# Tuning a minibinder against a Cyclobacteriaceae acyl carrier protein

The starting design is an 88-residue helical minibinder that lays its first and third helices across a largely helical face of its target, an acyl carrier protein from Cyclobacteriaceae. All structures and binding outcomes here are computed predictions, with no experiment behind them.

Target sequence: MNQQFTLLKKAAEVFHSYGISLSGARKNDHFIQKLNMDPIFINGLIFELEYQLQLFLQDEKLQKAATPKELIALFLEIPQDN

Starting design: MSEREEELRRRLRRQIRVLKEARESSGREYADALDELIDLIEEALDAEEENLDARIDAALRYFRLLASGGSPDEEARRAAREALERAQ

Here is the predicted structure of the unmutated complex.
Amino acid sequence: MNQQFTLLKKAAEVFHSYGISLSGARKNDHFIQKLNMDPIFINGLIFELEYQLQLFLQDEKLQKAATPKELIALFLEIPQDN
Amino acid sequence: MSEREEELRRRLRRQIRVLKEARESSGREYADALDELIDLIEEALDAEEENLDARIDAALRYFRLLASGGSPDEEARRAAREALERAQ
């Protein structure tokens, strides 16, 4: 029925395990400039998202996402036959 | 080898490269934590496909502990390795 809802729920759980709530303003905060995340942990977060969601995205696309909201949007843009 | 397994192993190799680069620029205590994480990921790369997920889970558990600002200590290392052993 709703693969995007399932993906969003899993993504929210992953972000929460890294201390980031998607229900607040922090989902729009820049990983480095506002959230002060070490790039090591940003890369680990991305890997866990790919692993838990079973979706592997191009590195070029992933490098452009600077906020939690932007990163989640990339995973939710999975092609459909529509 | 399945397409999923290939993608996971490719991602694990990328993580090792990122971690090794960070280790070279980090302080001694942080470098030790990165070495342990690298070891866990290398163990996952050496694992058979049937054990791959369990090895990845152990590495991620350790990684999340490190990301939460906790010092990687013997308890965290033991917990990660025990989780790996239970999966086998």

The binder's Leu8, Leu12, Ile56 and Leu60 gather around the target's Phe47 and Tyr51. Further along, binder Tyr30, Phe63, Leu66 and Ala67 surround target Phe41. Binder arginines form salt bridges to the target's Glu48, Glu50 and Asp59. Every mutation below is in the binder, and each round builds on the best design so far and is compared with it.

## Round 1: p.Glu7Ile

Glu7, in helix 1, rests against target Phe56. With isoleucine there, the design is expected to bind about as well as before, and the mutation is dropped. Ile7 touches the same ring, so extra hydrophobicity seems to add little here.

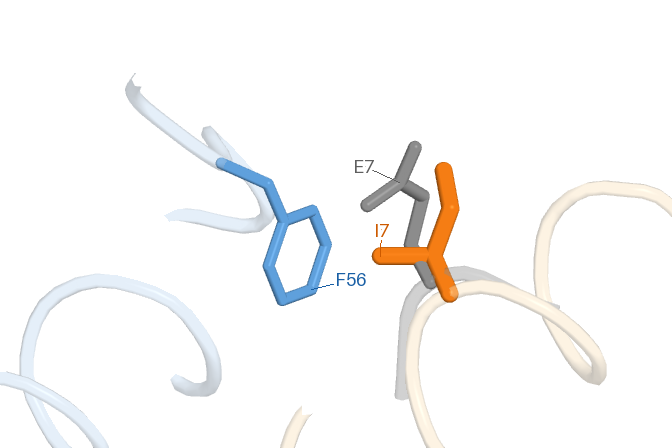
Close-up of p.Glu7Ile beside target Phe56, with the old side chain gray, the new one orange and the target's residues blue. Here and below, any dashes link polar atoms that lie close in one sampled model; some don't hold up in repeat predictions, and the text doesn't count them.

## Round 2: p.Arg9Glu, p.Tyr30Ser and p.Leu66Phe

Arg9 has no lasting target contact, while Tyr30 in helix 2 and Leu66 in helix 3 both touch target Phe41. This variant is expected to be a far weaker binder and is discarded. It has no reliable placement on the target. Shrinking one neighbor of Phe41 while enlarging another may spoil the fit, though the mutations cannot be separated.

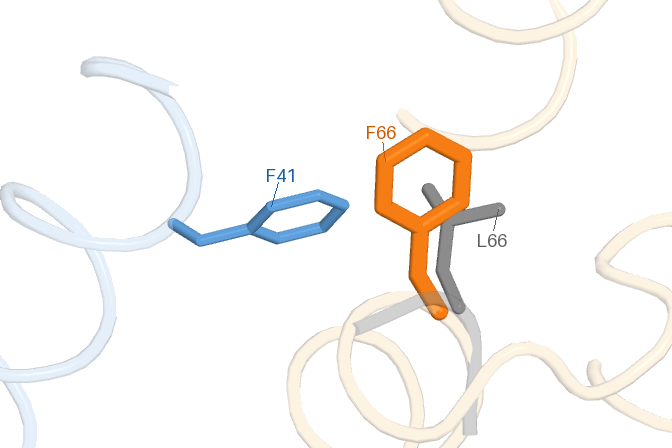
The p.Leu66Phe mutation beside target Phe41.

## Round 3: p.Val18Met

Val18, in helix 1, leans on target Asn43. Predicted binding is essentially unchanged, so valine stays. Methionine keeps that contact and binder Leu19 now meets target Ile40, apparently without benefit.

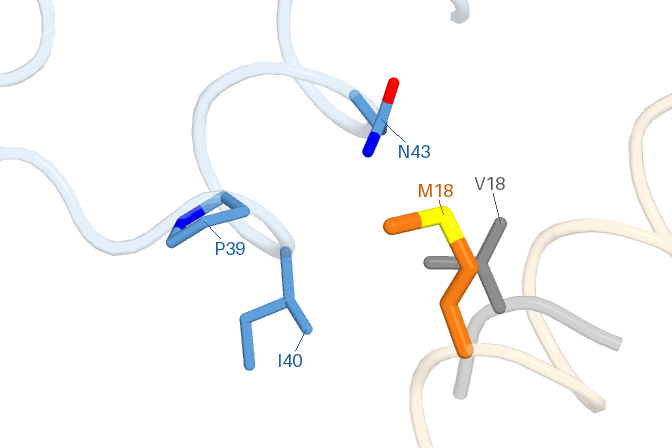
The p.Val18Met mutation with target Pro39, Ile40 and Asn43.

## Round 4: p.Phe63Tyr

Phe63, in helix 3, nestles among the target's Tyr18, Ile40, Phe41 and Gly44. The tyrosine version is expected to be a stronger binder and becomes the best design so far.

The ring leaves target Tyr18 but keeps its other neighbors, and the residue now hydrogen-bonds to the target backbone at Ile40 and Gly44. Binder Tyr30 also gains a hydrogen bond to target Asp38. The added hydroxyl probably helps by satisfying backbone polar groups while the ring preserves the packing.

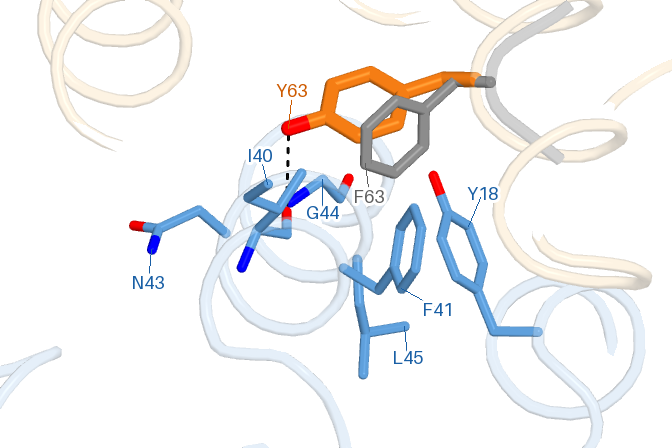
The p.Phe63Tyr mutation among target Tyr18, Ile40, Phe41, Asn43, Gly44 and Leu45.

## Round 5: p.Glu7Asp

Glu7 still lies against target Phe56. Shortening it leaves expected binding much the same, and the change is not kept. Aspartate also reaches the ring, suggesting that this contact tolerates different lengths.

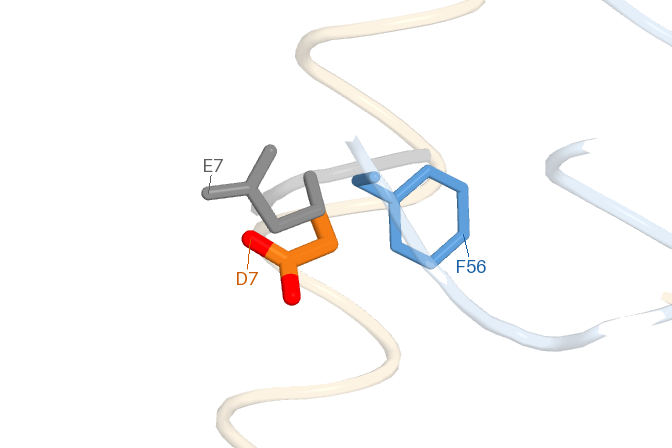
The p.Glu7Asp mutation beside target Phe56.

## Round 6: p.Leu19Met and p.Arg64Tyr

Leu19 only grazes target Ile40. Arg64, in helix 3, lies against target Ser17 and Tyr18 and forms a salt bridge with Glu48. The pair is expected to make a much weaker binder and is set aside.

Met19 settles against Ile40, but Tyr64 retains only Ser17, and binder Tyr63 loses its bond to the Ile40 backbone. Losing the salt bridge is a plausible cause, since tyrosine offers no positive charge, although neither mutation is tested alone.

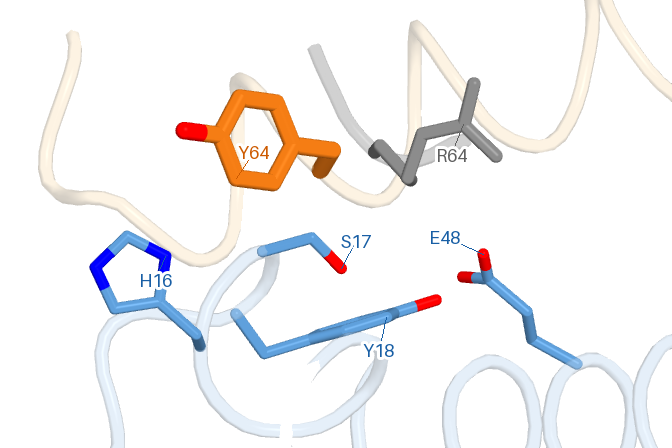
The p.Arg64Tyr mutation with target His16, Ser17, Tyr18 and Glu48.

## Round 7: p.Arg4Phe and p.Arg14Val

In helix 1, Arg4 brushes target Tyr51 and Gln54, while Arg14 pairs with target Glu50 and Asp59. The result is expected to be a weaker binder, so both arginines stay.

Phe4 contacts target Gln54 and Phe56, whereas Val14 has no steady partner. Binder Asp57 also loses its hydrogen bond to target Tyr51. The new packing may not repay the lost polar contacts, but which mutation costs more is unclear.

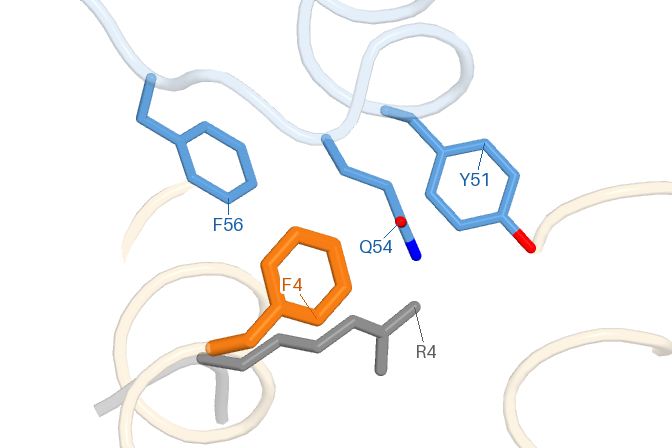
The p.Arg4Phe mutation with target Tyr51, Gln54 and Phe56.

## Round 8: p.Tyr30Arg and p.Tyr63Phe

Tyr30 hydrogen-bonds to target Asp38 and touches Ile40, while Tyr63 combines ring packing with bonds to the target backbone. Replacing both gives a predicted tie, and the tyrosines remain.

Phe63 gives up the backbone bonds and regains target Tyr18, while Arg30 forms a salt bridge with Asp38. That bridge may offset the missing hydroxyl at position 63.

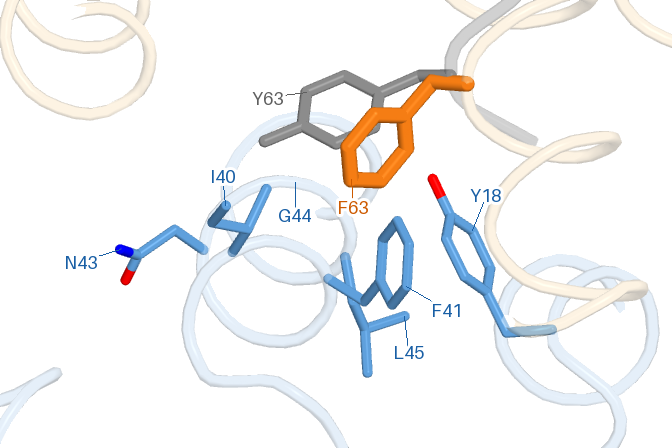
The p.Tyr63Phe mutation among target Tyr18, Ile40, Phe41, Asn43, Gly44 and Leu45.

## Round 9: p.Arg14Phe

Arg14 forms salt bridges with target Glu50 and Asp59. The variant is expected to be an equally good binder and is not adopted. Phe14 only skims target Asn43 and Asp59, while binder Gln15 and Tyr63 gain hydrogen bonds to Asn43. These salt bridges therefore look dispensable, which cautions against blaming their loss alone for round 7.

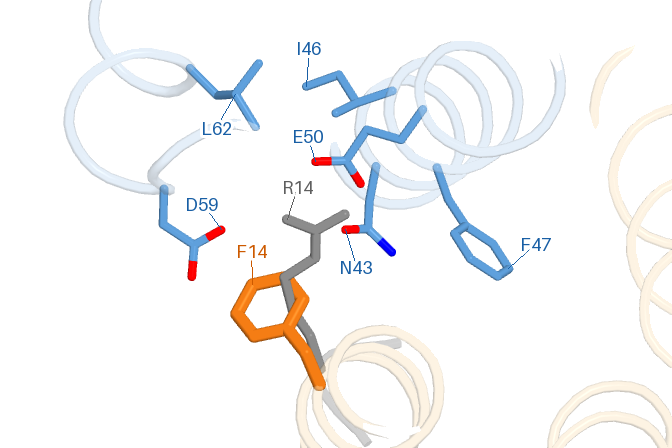
The p.Arg14Phe mutation with target Asn43, Ile46, Phe47, Glu50, Asp59 and Leu62.

## Round 10: p.Leu12Phe and p.Tyr30Ala

Leu12, in helix 1, presses against target Phe47, and Tyr30 contacts target Asp38 and Ile40. A far weaker binder is expected, and neither mutation is kept. No dependable bound arrangement emerges. Phenylalanine may crowd Phe47, or alanine may be too short for position 30, echoing the serine in round 2.

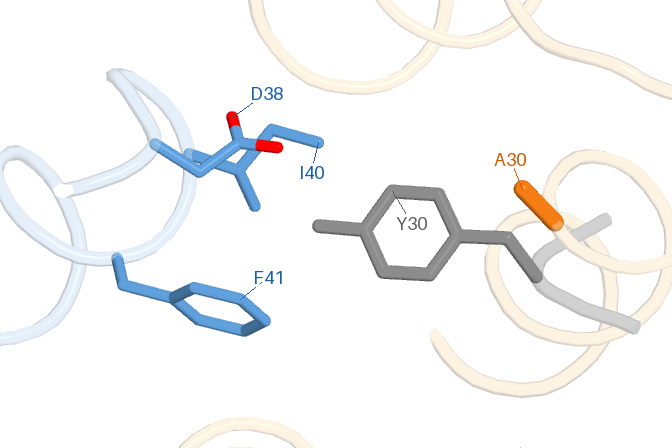
The p.Tyr30Ala mutation with target Asp38, Ile40 and Phe41.

## Round 11: p.Leu8Phe and p.Leu12Ile

Leu8 sits against target Tyr51 and Phe56, and Leu12 against Phe47. Together the mutations are expected to give a much weaker binder, so the leucines stay.

Both replacements keep their partners, though binder Arg11 slips off Phe47. The contacts hardly explain so large a drop. Perhaps this patch is sensitive to shape, as phenylalanine is bulkier than leucine and isoleucine branches closer to the backbone.

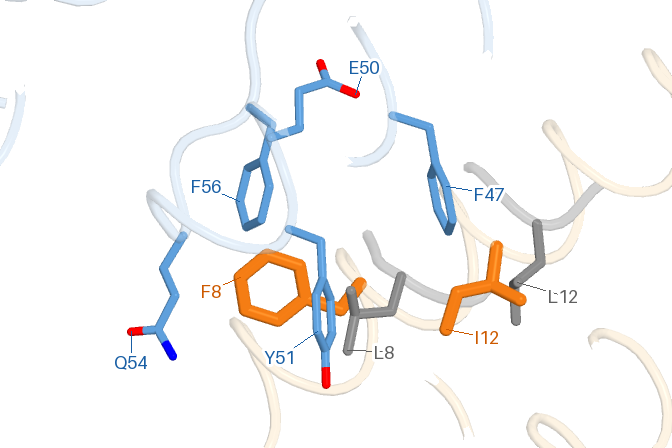
The p.Leu8Phe and p.Leu12Ile mutations with target Phe47, Glu50, Tyr51, Gln54 and Phe56.

## Round 12: p.Glu3Arg and p.Glu7Arg

Near the start of helix 1, Glu3 has no regular target partner and Glu7 touches target Phe56. This design is expected to be a stronger binder, and both mutations carry forward.

Arg3 remains free and Arg7 lies against Phe56, while binder Tyr63 gains contact with target Phe47. Added positive charge may suit the target's acidic patch around Glu50 and Asp59. Neither new arginine forms a salt bridge, however, and neither can be credited alone.

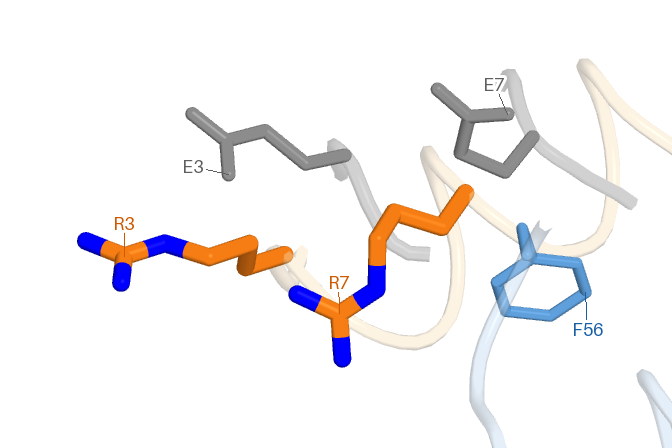
The p.Glu7Arg and p.Glu3Arg mutations with target Phe56.

## Round 13: p.Tyr63Ala and p.Ala67Lys

Tyr63 now contacts the target's Ile40, Phe41, Asn43, Gly44 and Phe47, while Ala67 tucks against target Tyr18 and Phe41. The variant is rejected, as it is expected to be a far weaker binder.

The binder shifts and Ala63 loses touch with the target. Lys67 keeps alanine's partners and bonds to the backbone of target Ser17. Removing the ring probably leaves a costly gap, though lysine may contribute to the drop.

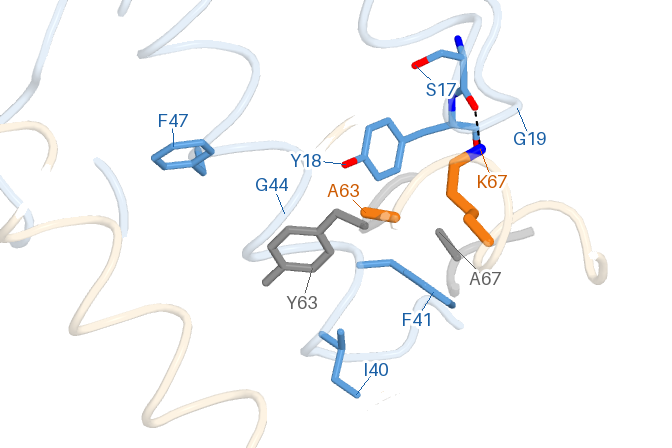
The p.Tyr63Ala and p.Ala67Lys mutations with target Ser17, Tyr18, Gly19, Ile40, Phe41, Gly44 and Phe47.

## Round 14: p.Leu8Tyr, p.Arg64Thr and p.Leu66Lys

Leu8 touches target Tyr51 and Phe56, Arg64 meets target Tyr18 and Glu48, and Leu66 rests on target Phe41. This combination is expected to be a much weaker binder and goes no further. Its position on the target is uncertain. Crowding at position 8, a missing salt bridge at 64 or a charge beside Phe41 could each be responsible.

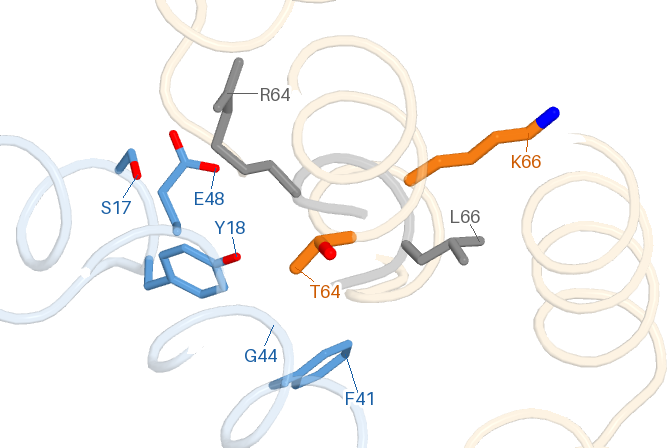
The p.Arg64Thr and p.Leu66Lys mutations with target Ser17, Tyr18, Phe41, Gly44 and Glu48.

## Round 15: p.Arg11Lys, p.Gln15Asn and p.Arg61Leu

Arg11 lies along target Phe47 and Phe56 and pairs with Glu50. Gln15 bonds to target Asn43 and touches Phe47, while Arg61 has no stable contact. Expected binding holds roughly level, and none of these changes is retained.

The binder shifts, and Lys11 adds a salt bridge to target Asp59 and a bond to the Leu57 backbone. Asn15 keeps glutamine's partners and Leu61 stays free. Binder Tyr63 loses Phe47, so gains and losses may cancel.

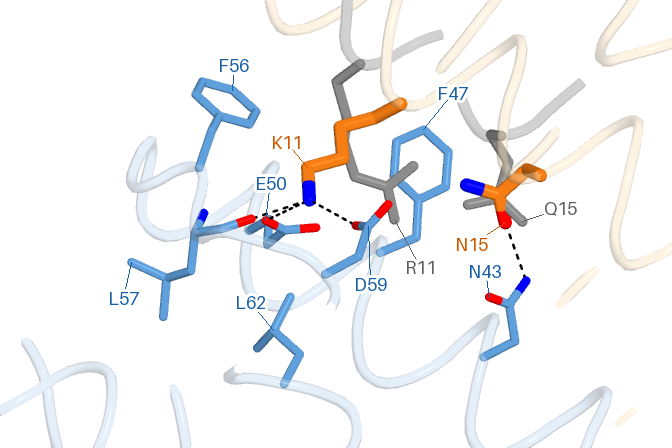
The p.Arg11Lys and p.Gln15Asn mutations with target Asn43, Phe47, Glu50, Phe56, Leu57, Asp59 and Leu62.

## Round 16: p.Arg4Trp, p.Leu34Val and p.Arg77Asn

Arg4 hydrogen-bonds to target Gln54, Leu34 in helix 2 touches target Ile40, and Arg77 in helix 4 makes no lasting contact. The trio is expected to yield a weaker binder and is dropped.

Trp4 spreads across target Tyr51, Gln54 and Phe56, and Asn77 remains free. Val34 scarcely reaches Ile40, and binder Tyr63 loses target Phe41, Phe47 and its Ile40 backbone bond. Loosening around Tyr63 may outweigh the new packing.

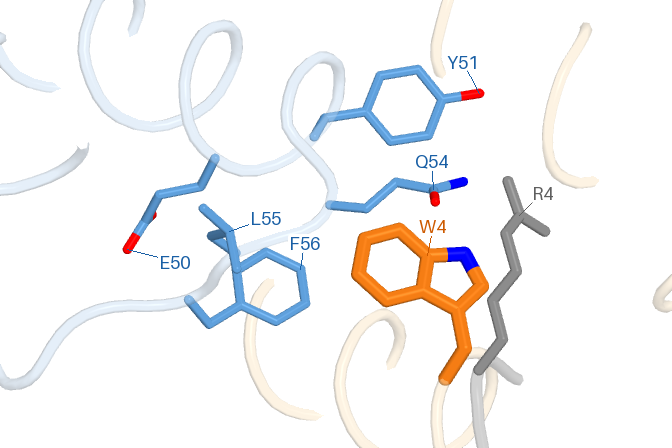
The p.Arg4Trp mutation with target Glu50, Tyr51, Gln54, Leu55 and Phe56.

## Round 17: p.Arg4Lys and p.Ala67Glu

Arg4 bonds to target Gln54, and Ala67 fits against target Tyr18 and Phe41. Here a far weaker binder is expected, so neither change stays.

Lys4 only brushes Gln54, while Glu67 keeps alanine's neighbors. Placing a charge against these rings may be costly, consistent with round 13, although position 67 is never changed alone.

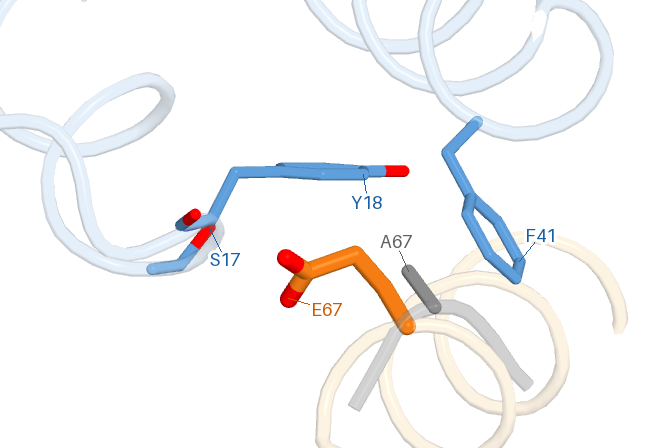
The p.Ala67Glu mutation with target Ser17, Tyr18 and Phe41.

## Round 18: p.Ala44Ile and p.Arg61Leu

Neither Ala44 in helix 2 nor Arg61 in helix 3 holds a steady target contact. The variant is expected to be a much weaker binder and is abandoned. No trustworthy complex is predicted. Since Leu61 appears tolerated in round 15, suspicion falls on Ile44, whose bulk might disturb the binder's own fold.

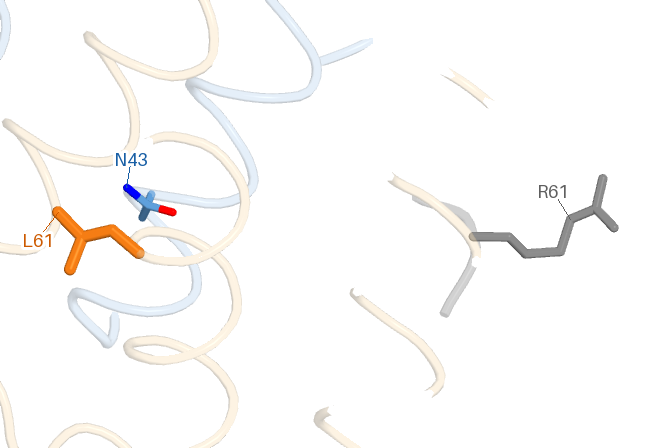
The p.Arg61Leu mutation near target Asn43, with the variant laid onto the earlier design's pose.

## Round 19: p.Arg11Lys, p.Asp46Glu and p.Glu75Ala

Arg11 touches target Phe47 and Phe56 and pairs with Glu50. Asp46 in helix 2 and Glu75 in helix 4 have no regular target partners. The outcome is expected to be a stronger binder, and all three mutations are kept.

The binder shifts, and Lys11 again adds target Asp59 and the Leu57 backbone, while Glu46 and Ala75 stay free. The same lysine contacts accompany no gain in round 15, so they do not explain this result by themselves. The other mutations may help indirectly, through helix stability or overall charge.

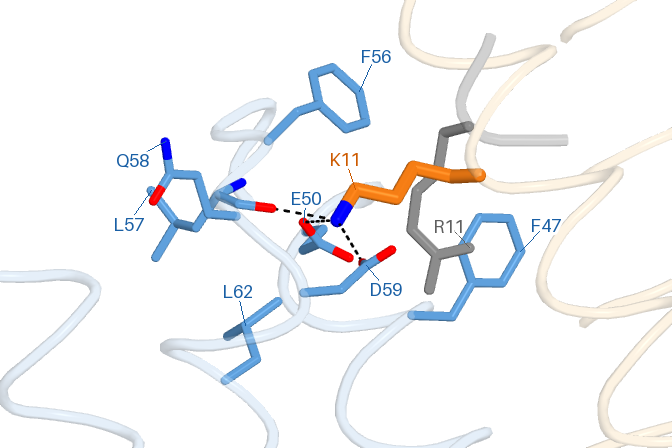
The p.Arg11Lys mutation with target Phe47, Glu50, Phe56, Leu57, Gln58, Asp59 and Leu62.

## The final design

The best design overall comes from round 19 and carries p.Glu3Arg, p.Glu7Arg, p.Arg11Lys, p.Asp46Glu, p.Phe63Tyr and p.Glu75Ala. Its interface is confidently predicted, and it is expected to be a far stronger binder than the starting design.

Final sequence: MSRREERLRRKLRRQIRVLKEARESSGREYADALDELIDLIEEALEAEEENLDARIDAALRYYRLLASGGSPDEAARRAAREALERAQ

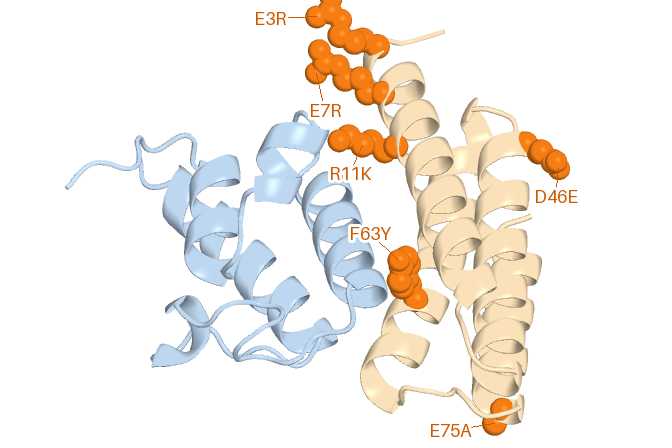
The whole final complex, with the target pale blue, the binder pale orange and side chains that differ from the start as orange spheres.

## What this target wants from a binder

The predictions favor an aromatic ring at binder position 63, against the target's Ile40, Phe41 and Gly44. Tyrosine, which also bonds to the backbone there, is the only mutation that improves predicted binding when tested alone. Around it, they favor nonpolar Leu34 and Leu66, a small Ala67, and a long side chain at position 30 that can reach target Asp38.

Against the target's Phe47, Tyr51 and Phe56, the predictions favor keeping binder Leu8 and Leu12, with Ile56 and Leu60 as untested neighbors. They also favor positive charge at the edges: binder Arg64 for target Glu48, lysine or arginine at position 11 for target Glu50 and Asp59, and arginines near the start of helix 1. Binder positions 7, 14 and 18 appear more forgiving.

The changes to avoid are bigger rings at binder positions 4, 8 and 12, small residues at 30 and 63, charges at 66 and 67, loss of Arg64, and bulk at 44. These warnings are provisional, because each comes from mutations made in combination.